The target is a response regulator receiver domain-containing protein from Thermosporothrix.

Target sequence: MRLVMVIDHSLITRKIVKISLSRAGYDVVTFADCIQAYKRINETPPDLLLIGTEFEGMNGYEFAHLLRAHPEFANLPLLFLARRGGLVERFKARMAGGVGIVTKPLIVRELVAQVQKVLDERAEHPLADLPTTHLPSIPDNTENTQ

Starting minibinder sequence: DKAYEGLTPEQRLAEALLPRSVLTQALNEIIAEDAEDPGANPHFDDDVHDLRAQIAEAERLIAQ

Computed backbone of the complex, before any changes:
Amino acid sequence: MRLVMVIDHSLITRKIVKISLSRAGYDVVTFADCIQAYKRINETPPDLLLIGTEFEGMNGYEFAHLLRAHPEFANLPLLFLARRGGLVERFKARMAGGVGIVTKPLIVRELVAQVQKVLDERAEHPLADLPTTHLPSIPDNTENTQ
Amino acid sequence: DKAYEGLTPEQRLAEALLPRSVLTQALNEIIAEDAEDPGANPHFDDDVHDLRAQIAEAERLIAQ
Repeated sequence: MRLVMVIDHSLITRKIVKISLSRAGYDVVTFADCIQAYKRINETPPDLLLIGTEFEGMNGYEFAHLLRAHPEFANLPLLFLARRGGLVERFKARMAGGVGIVTKPLIVRELVAQVQKVLDERAEHPLADLPTTHLPSIPDNTENTQ
Repeated sequence: DKAYEGLTPEQRLAEALLPRSVLTQALNEIIAEDAEDPGANPHFDDDVHDLRAQIAEAERLIAQ
């Protein structure tokens, strides 16, 4: 069974996420703050980390950067829980090494689908090292310089 | 985008809002945890009020 970790300051958010993903068949652990979560990540890394972006003190993007400084966590999938998912937020998530954003207010169907997609893709490619294949051939469209 | 066209009220709730059963379980867990450790959640009254409001809104949408 896959382990999902959730870090968010909101008790309601942590409850909704834990209940929803547990019903979908995942093991779930939740934390209100990044310090306690970091201790647990070092003991038993999760298969996926969901991180709220709005904390007092260290925000979720800062925590993701901290994790990515450690090579053993370089490939840990991260999804951000954010109130907005516009271009700025998607850029911040990508720069912090995240694979996506789940927007608040939460929609359970979308949350479960995003988590399942990320974990299913990782299971098909255990090293999460996309793509191990060589670059594809150049398309037959060479209109620029025929 | 007309994502809700042709959906039952219950299907619309599933697409737009949290399922009532998830909200109810969250509410029951928060209440049970407060009974086990009173005062541990300084936001208890606000959390209960918020969840009850969300449950009431979900029930309203289903009744449409």

All structures and binding outcomes described here are computer predictions, not measurements.

## Variant 1: T8S

T8 lies in a binder loop and makes no stable contact with the target. Swapping it for serine leaves predicted binding unchanged. S8 also stays clear of the target, so the lost methyl group probably has no interface role. The starting design remains the parent sequence, the best so far and the basis for the next swap.

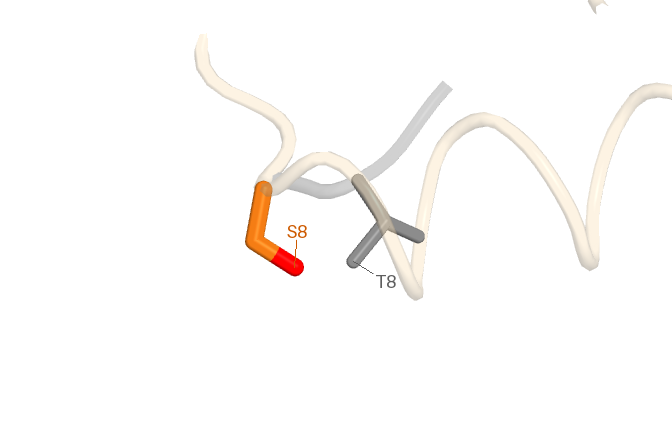
T8S with the old binder overlaid on the new pose and no target residue near enough to draw; close-ups show old side chains in gray, new ones in orange and target residues in blue. In every panel, a dashed line is a polar contact in that particular model; the text goes by what most predictions agree on, which may be fewer bonds.

## Variant 2: Q25E

Q25, in the binder's first helix, rests against target I19 and hydrogen-bonds to target R23. The Q25E variant scores level with the parent sequence and is not kept. Glutamate preserves the I19 contact and forms a salt bridge with R23, suggesting that a neutral or acidic partner of this size serves equally well.

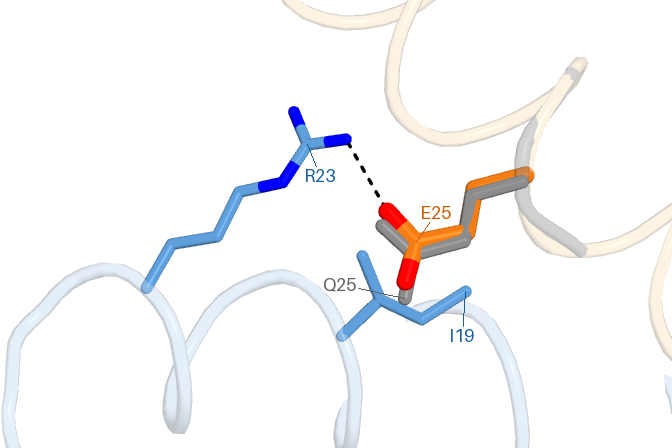
Q25E with target I19 and R23.

## Variant 3: L18E

L18, also in the first helix, makes hydrophobic contact with target I16 and L106. The L18E swap is predicted to boost binding, and this variant becomes the parent sequence.

E18 itself only grazes target R109. Elsewhere, binder L13 now meets target A24, and the backbones of binder A14 and A16 hydrogen-bond to target R109 and R23, respectively. The gain may come from this rearrangement, perhaps helped by a negative charge near the target's arginines.

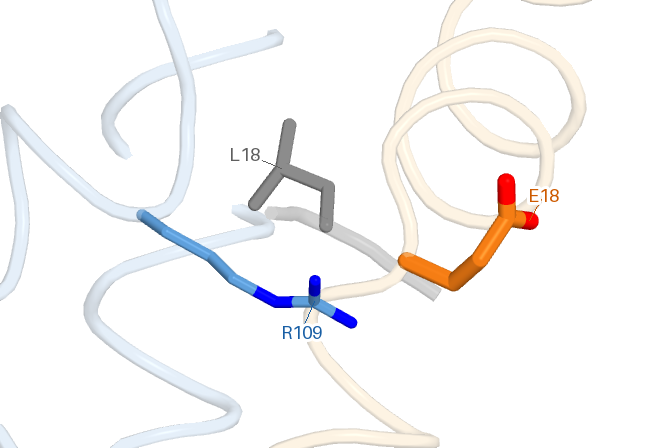
L18E with target R109, the old binder overlaid on the new pose.

## Variant 4: A14L

Binder A14, in the first helix, hydrogen-bonds through its backbone to target R109. With leucine here, predicted binding is reduced, and the swap is dropped. L14 has no lasting target contact, and binder L13, A16 and L17 lose their contacts with target A24, R23 and S20. The larger side chain may keep this stretch from settling against the target.

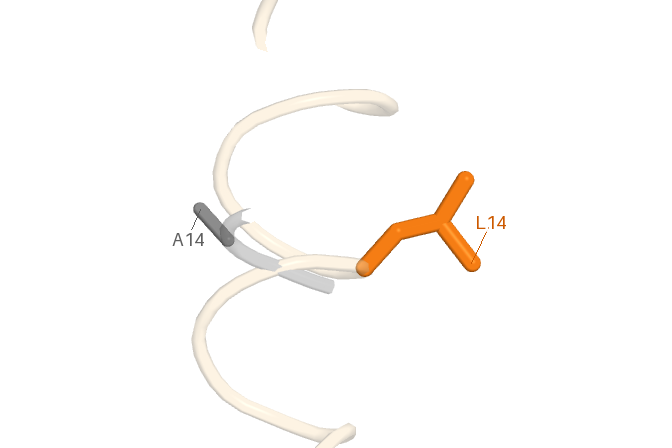
A14L with the old binder overlaid on the new pose; no target residue is near enough to draw.

## Variant 5: L51Y

L51, in the binder's second helix, sits against target I12. The L51Y variant is predicted to bind more weakly and is set aside.

Tyrosine reaches target I12, I16, P105 and L106 and hydrogen-bonds to the L106 backbone, but the pose shifts. Binder E15 and E18 gain salt bridges and P19 meets target V108, while the L13, A14 and A16 contacts disappear. Accommodating the ring seems to cost more than the new contacts return.

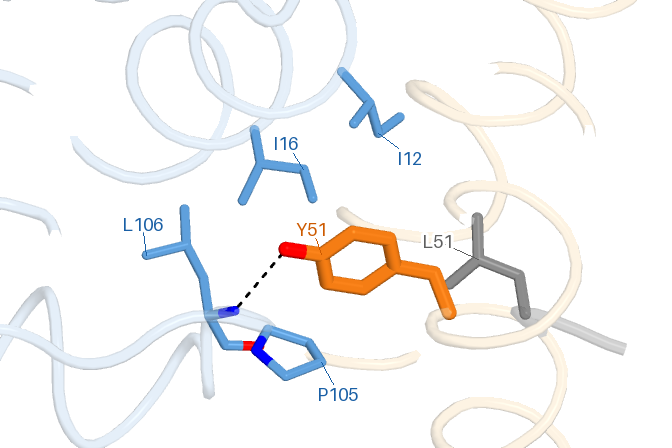
L51Y with target I12, I16, P105 and L106, the old binder overlaid on the new pose.

## Variant 6: Q25W

This swap puts tryptophan in place of binder Q25, which contacts target I19 and R23. It scores far below the parent sequence and is discarded.

W25 still touches I19 but loses the hydrogen bond to R23. Binder A16 also loses its bond to R23 and L17 leaves target V108, although E15 gains a salt bridge with target R109. Since glutamate is tolerated here, the likely problem is a bulky ring replacing a flexible polar group beside R23.

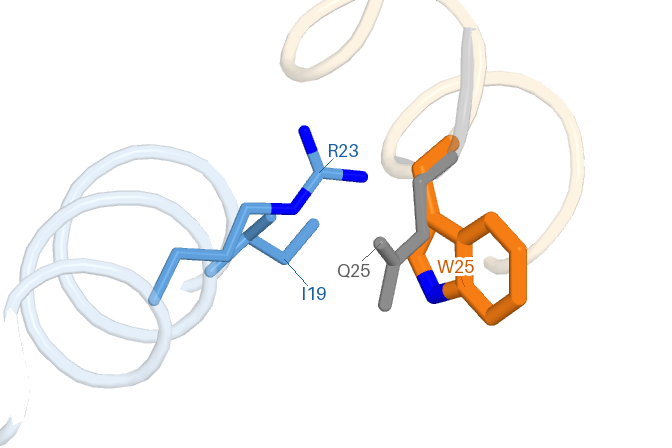
Q25W with target I19 and R23.

## Variant 7: I30D

I30, in the binder's first helix, lies against target L11 and K15. The I30D swap is predicted to diminish binding sharply and is not carried forward.

Aspartate forms a salt bridge with K15 but gives up L11. The pose moves, trading the contacts of binder L13, A14 and A16 for new ones at E18, S21 and L23. A charge pair is apparently a poor substitute for hydrophobic contact here, and aspartate's low helix propensity may add to the cost.

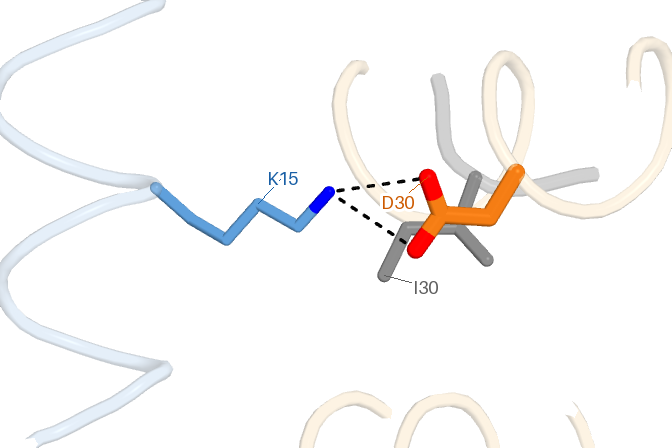
I30D with target K15, the old binder overlaid on the new pose.

## Variant 8: P19Q

P19, in the binder's first helix, only brushes target V108. With the P19Q swap, predicted binding is greatly improved, and the variant becomes the parent sequence.

Q19 hydrogen-bonds to the backbone of target L106 and V108 and lies against I107. The binder's N-terminal loop also joins in: A3 and Y4 contact I107, and the A3 backbone bonds to target R109. The L13, A14 and A16 contacts are lost. Glutamine's amide can both donate and accept hydrogen bonds, which probably suits this exposed target backbone. Removing proline may also relax the helix, and the swap does not separate these effects.

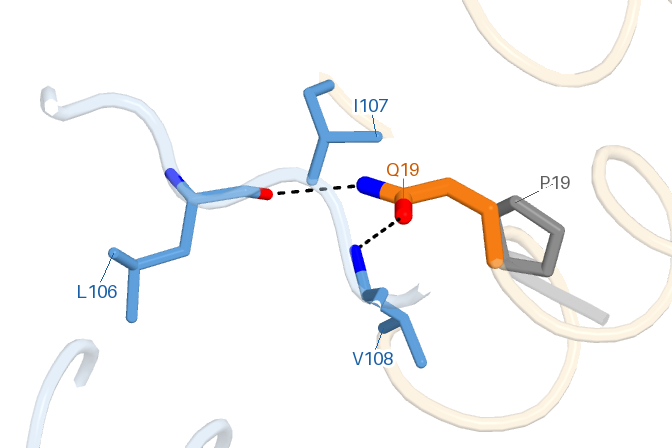
P19Q with target L106, I107 and V108.

## Variant 9: E18Q

In the new parent sequence, binder E18 forms a salt bridge with target R23. Predicted binding is unchanged by E18Q, so glutamate stays. Q18 rests against target V108 instead, which suggests that the negative charge is dispensable in this background.

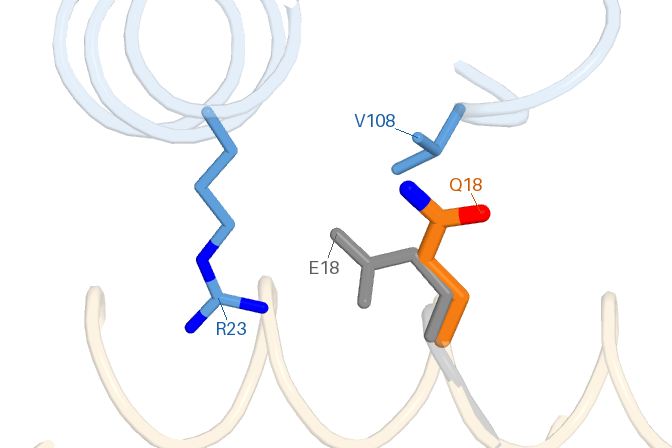
E18Q with target R23 and V108.

## Variant 10: E15H

Binder E15, in the first helix, lies along target R109. The histidine variant scores about the same as the parent sequence and is not adopted. H15 keeps the contact, so it seems not to depend on an acidic side chain.

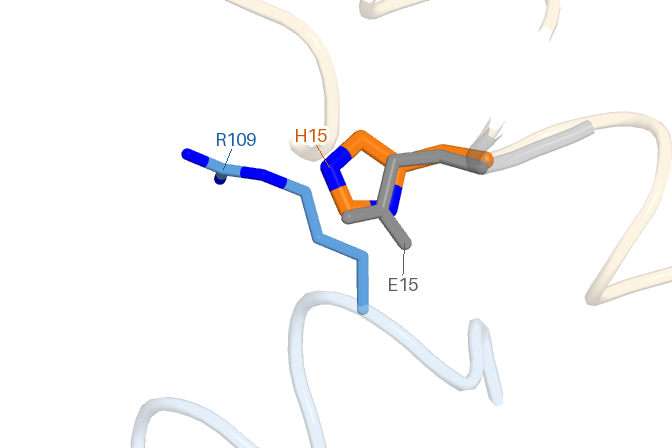
E15H with target R109.

## Variant 11: A26S

A26, in the binder's first helix, lightly touches target K15, I16 and I19. Swapping it for serine has no clear effect on predicted binding, and alanine is retained. S26 makes the same light contacts, probably because it is nearly as small.

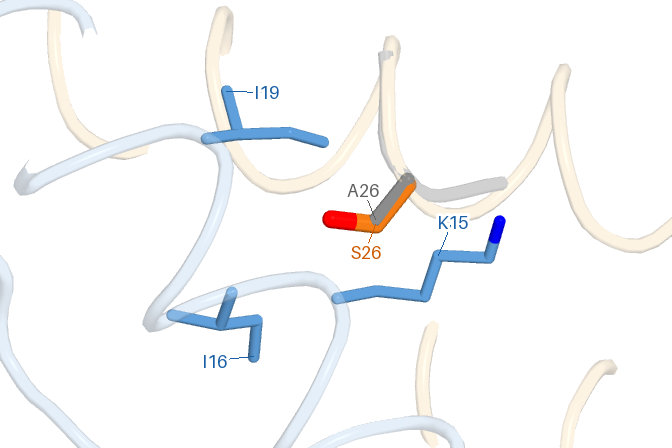
A26S with target K15, I16 and I19.

## Variant 12: A26R

Arginine now replaces binder A26, next to target K15, I16 and I19. The variant scores far below the parent sequence and is discarded. It cannot be placed reliably on the target, so its contacts are unknown. A long side chain plausibly has no room here, and its positive charge would sit near K15.

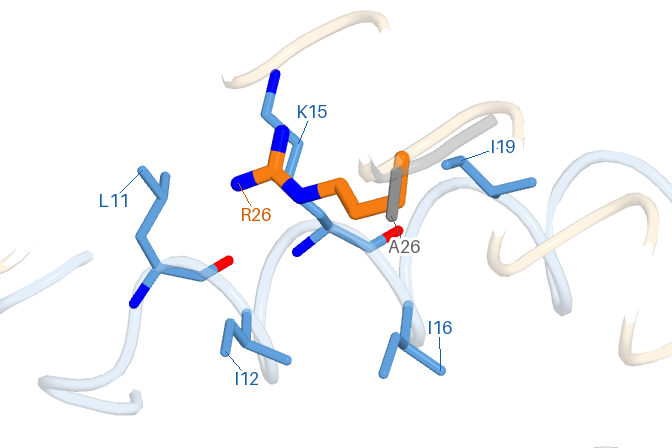
A26R overlaid on the earlier design's pose, with target L11, I12, K15, I16 and I19.

## Variant 13: S21E

Binder S21, in the first helix, hydrogen-bonds to target R23. S21E leaves predicted binding essentially where it was, and serine stays. E21 only skims R23, and binder V22 and Q25 lose their contacts with it too. The contacts do not explain the unchanged result, though it hints that no single link to R23 is essential.

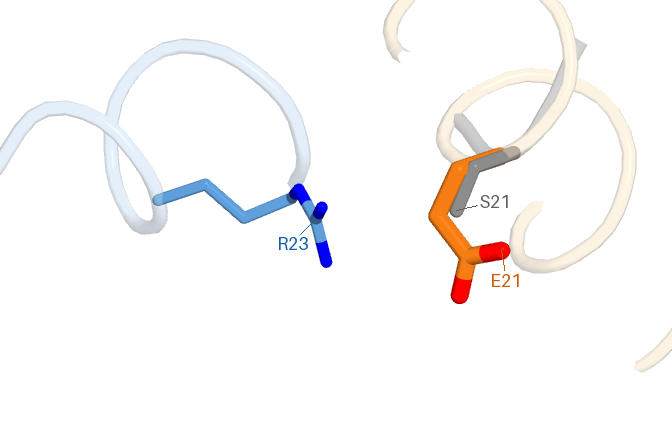
S21E with target R23.

## Variant 14: D50T

D50, in the binder's second helix, touches target I12. The D50T variant scores on a par with the parent sequence and is not kept. Threonine touches I12 as well, consistent with a contact that makes no use of aspartate's charge.

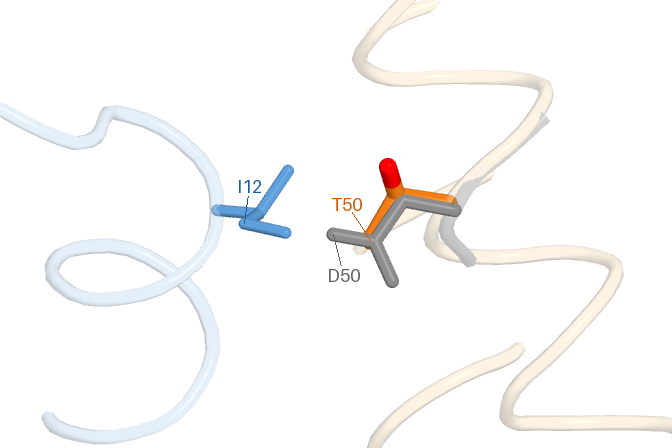
D50T with target I12.

## Variant 15: A26H

This swap places histidine at binder A26, facing target K15, I16 and I19. Predicted binding is greatly reduced, and the swap is dropped. As with arginine, no dependable binding arrangement emerges. Histidine is mostly uncharged and little serine is tolerated, so bulk is the likeliest common cause.

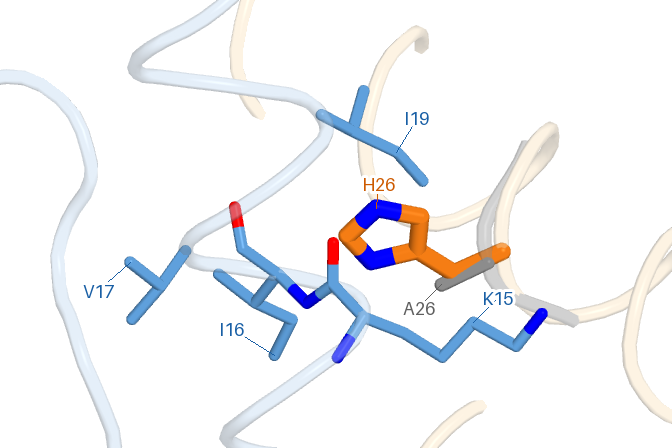
A26H overlaid on the earlier design's pose, with target K15, I16, V17 and I19.

## Variant 16: E33D

E33, in the binder's first helix, forms a salt bridge with target K15. Shortening it to aspartate leaves predicted binding unchanged, so E33 remains. The salt bridge survives, presumably because the flexible lysine can reach either acid.

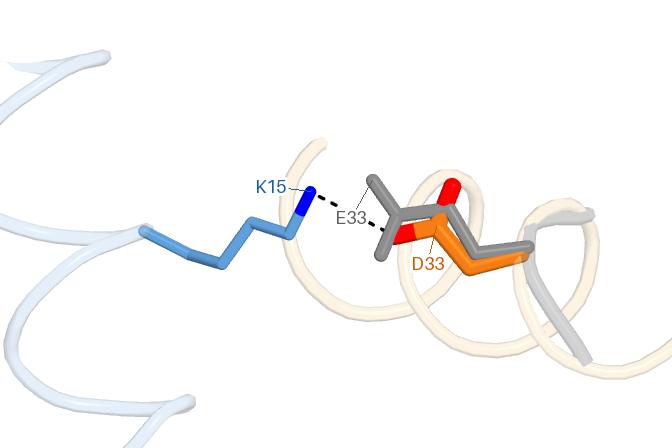
E33D with target K15.

## Variant 17: E29W

Binder E29, one helical turn earlier, lies against target K15 and also forms a salt bridge with it. The E29W variant is predicted to bind about as tightly as the parent sequence and is not adopted. Tryptophan spreads across target K15, K18 and I19, while the salt bridge and binder I30's contact with K15 are lost. The broader contact may offset those losses.

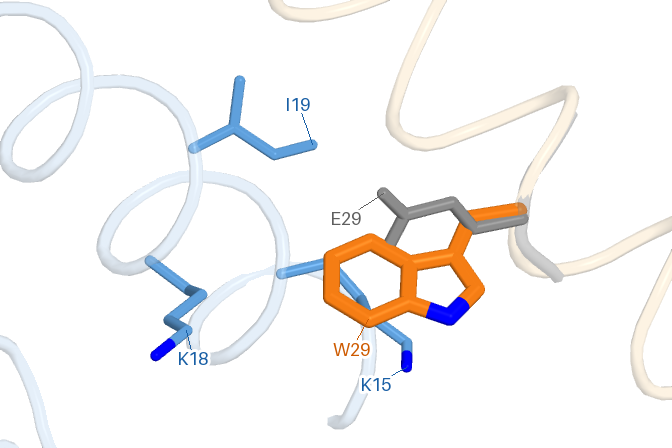
E29W with target K15, K18 and I19.

## Variant 18: D47N

D47, in the binder's second helix, contacts target I12. With asparagine in its place, predicted binding holds steady, and the parent sequence stands. N47 keeps the I12 contact, suggesting that charge matters little here.

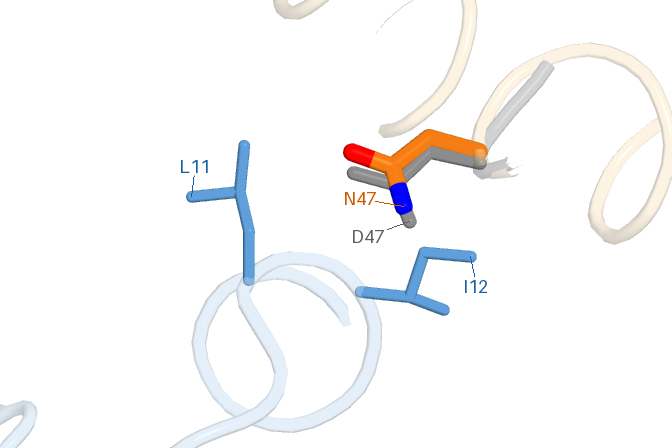
D47N with target L11 and I12.

## Final design

The best design overall carries L18E and P19Q. It scores far above the starting design, and its interface is predicted with confidence.

Final sequence: DKAYEGLTPEQRLAEALEQRSVLTQALNEIIAEDAEDPGANPHFDDDVHDLRAQIAEAERLIAQ

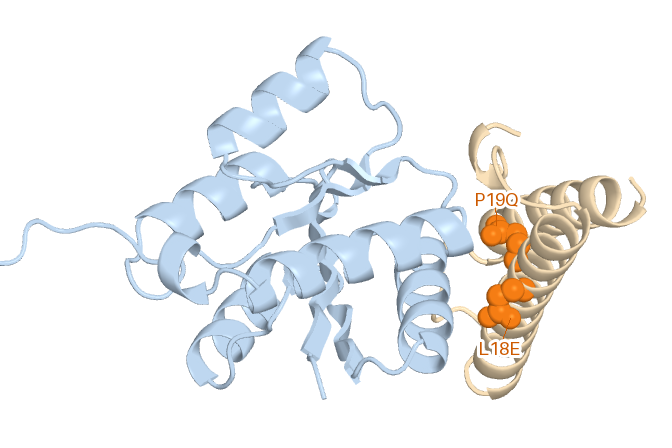
The final complex, with the target in pale blue, the binder in pale orange and side chains that differ from the start as orange spheres.

## What the predictions favor

The predictions favor a binder helix laid across the target's hydrophobic L11, I12, I16 and I19, with polar groups meeting K15, R23 and the backbone at L106 and V108. Glutamine at binder position 19 gives the largest predicted gain, bonding to that backbone while binder A3 and Y4 cover target I107. Position 18 does better with glutamate than leucine, and glutamine serves equally once Q19 is present.

On the binder, position 26 needs a small residue such as alanine or serine. Position 30 favors hydrophobic isoleucine over aspartate, position 51 leucine over tyrosine, and position 25 glutamine or glutamate over tryptophan. V22 and L23 add hydrophobic contact with target I16, although neither is varied. Positions 15, 21, 29, 33, 47 and 50 accept the swaps tried without benefit.

The main things to avoid are bulk at binder positions 25, 26 and 51 (and at 14, tested only before P19Q) and an acid in place of I30. An added salt bridge or a wider set of contacts does not by itself improve predicted binding, and the two variants flagged by a shift in pose, L51Y and I30D, both score below their parent sequence despite making new contacts.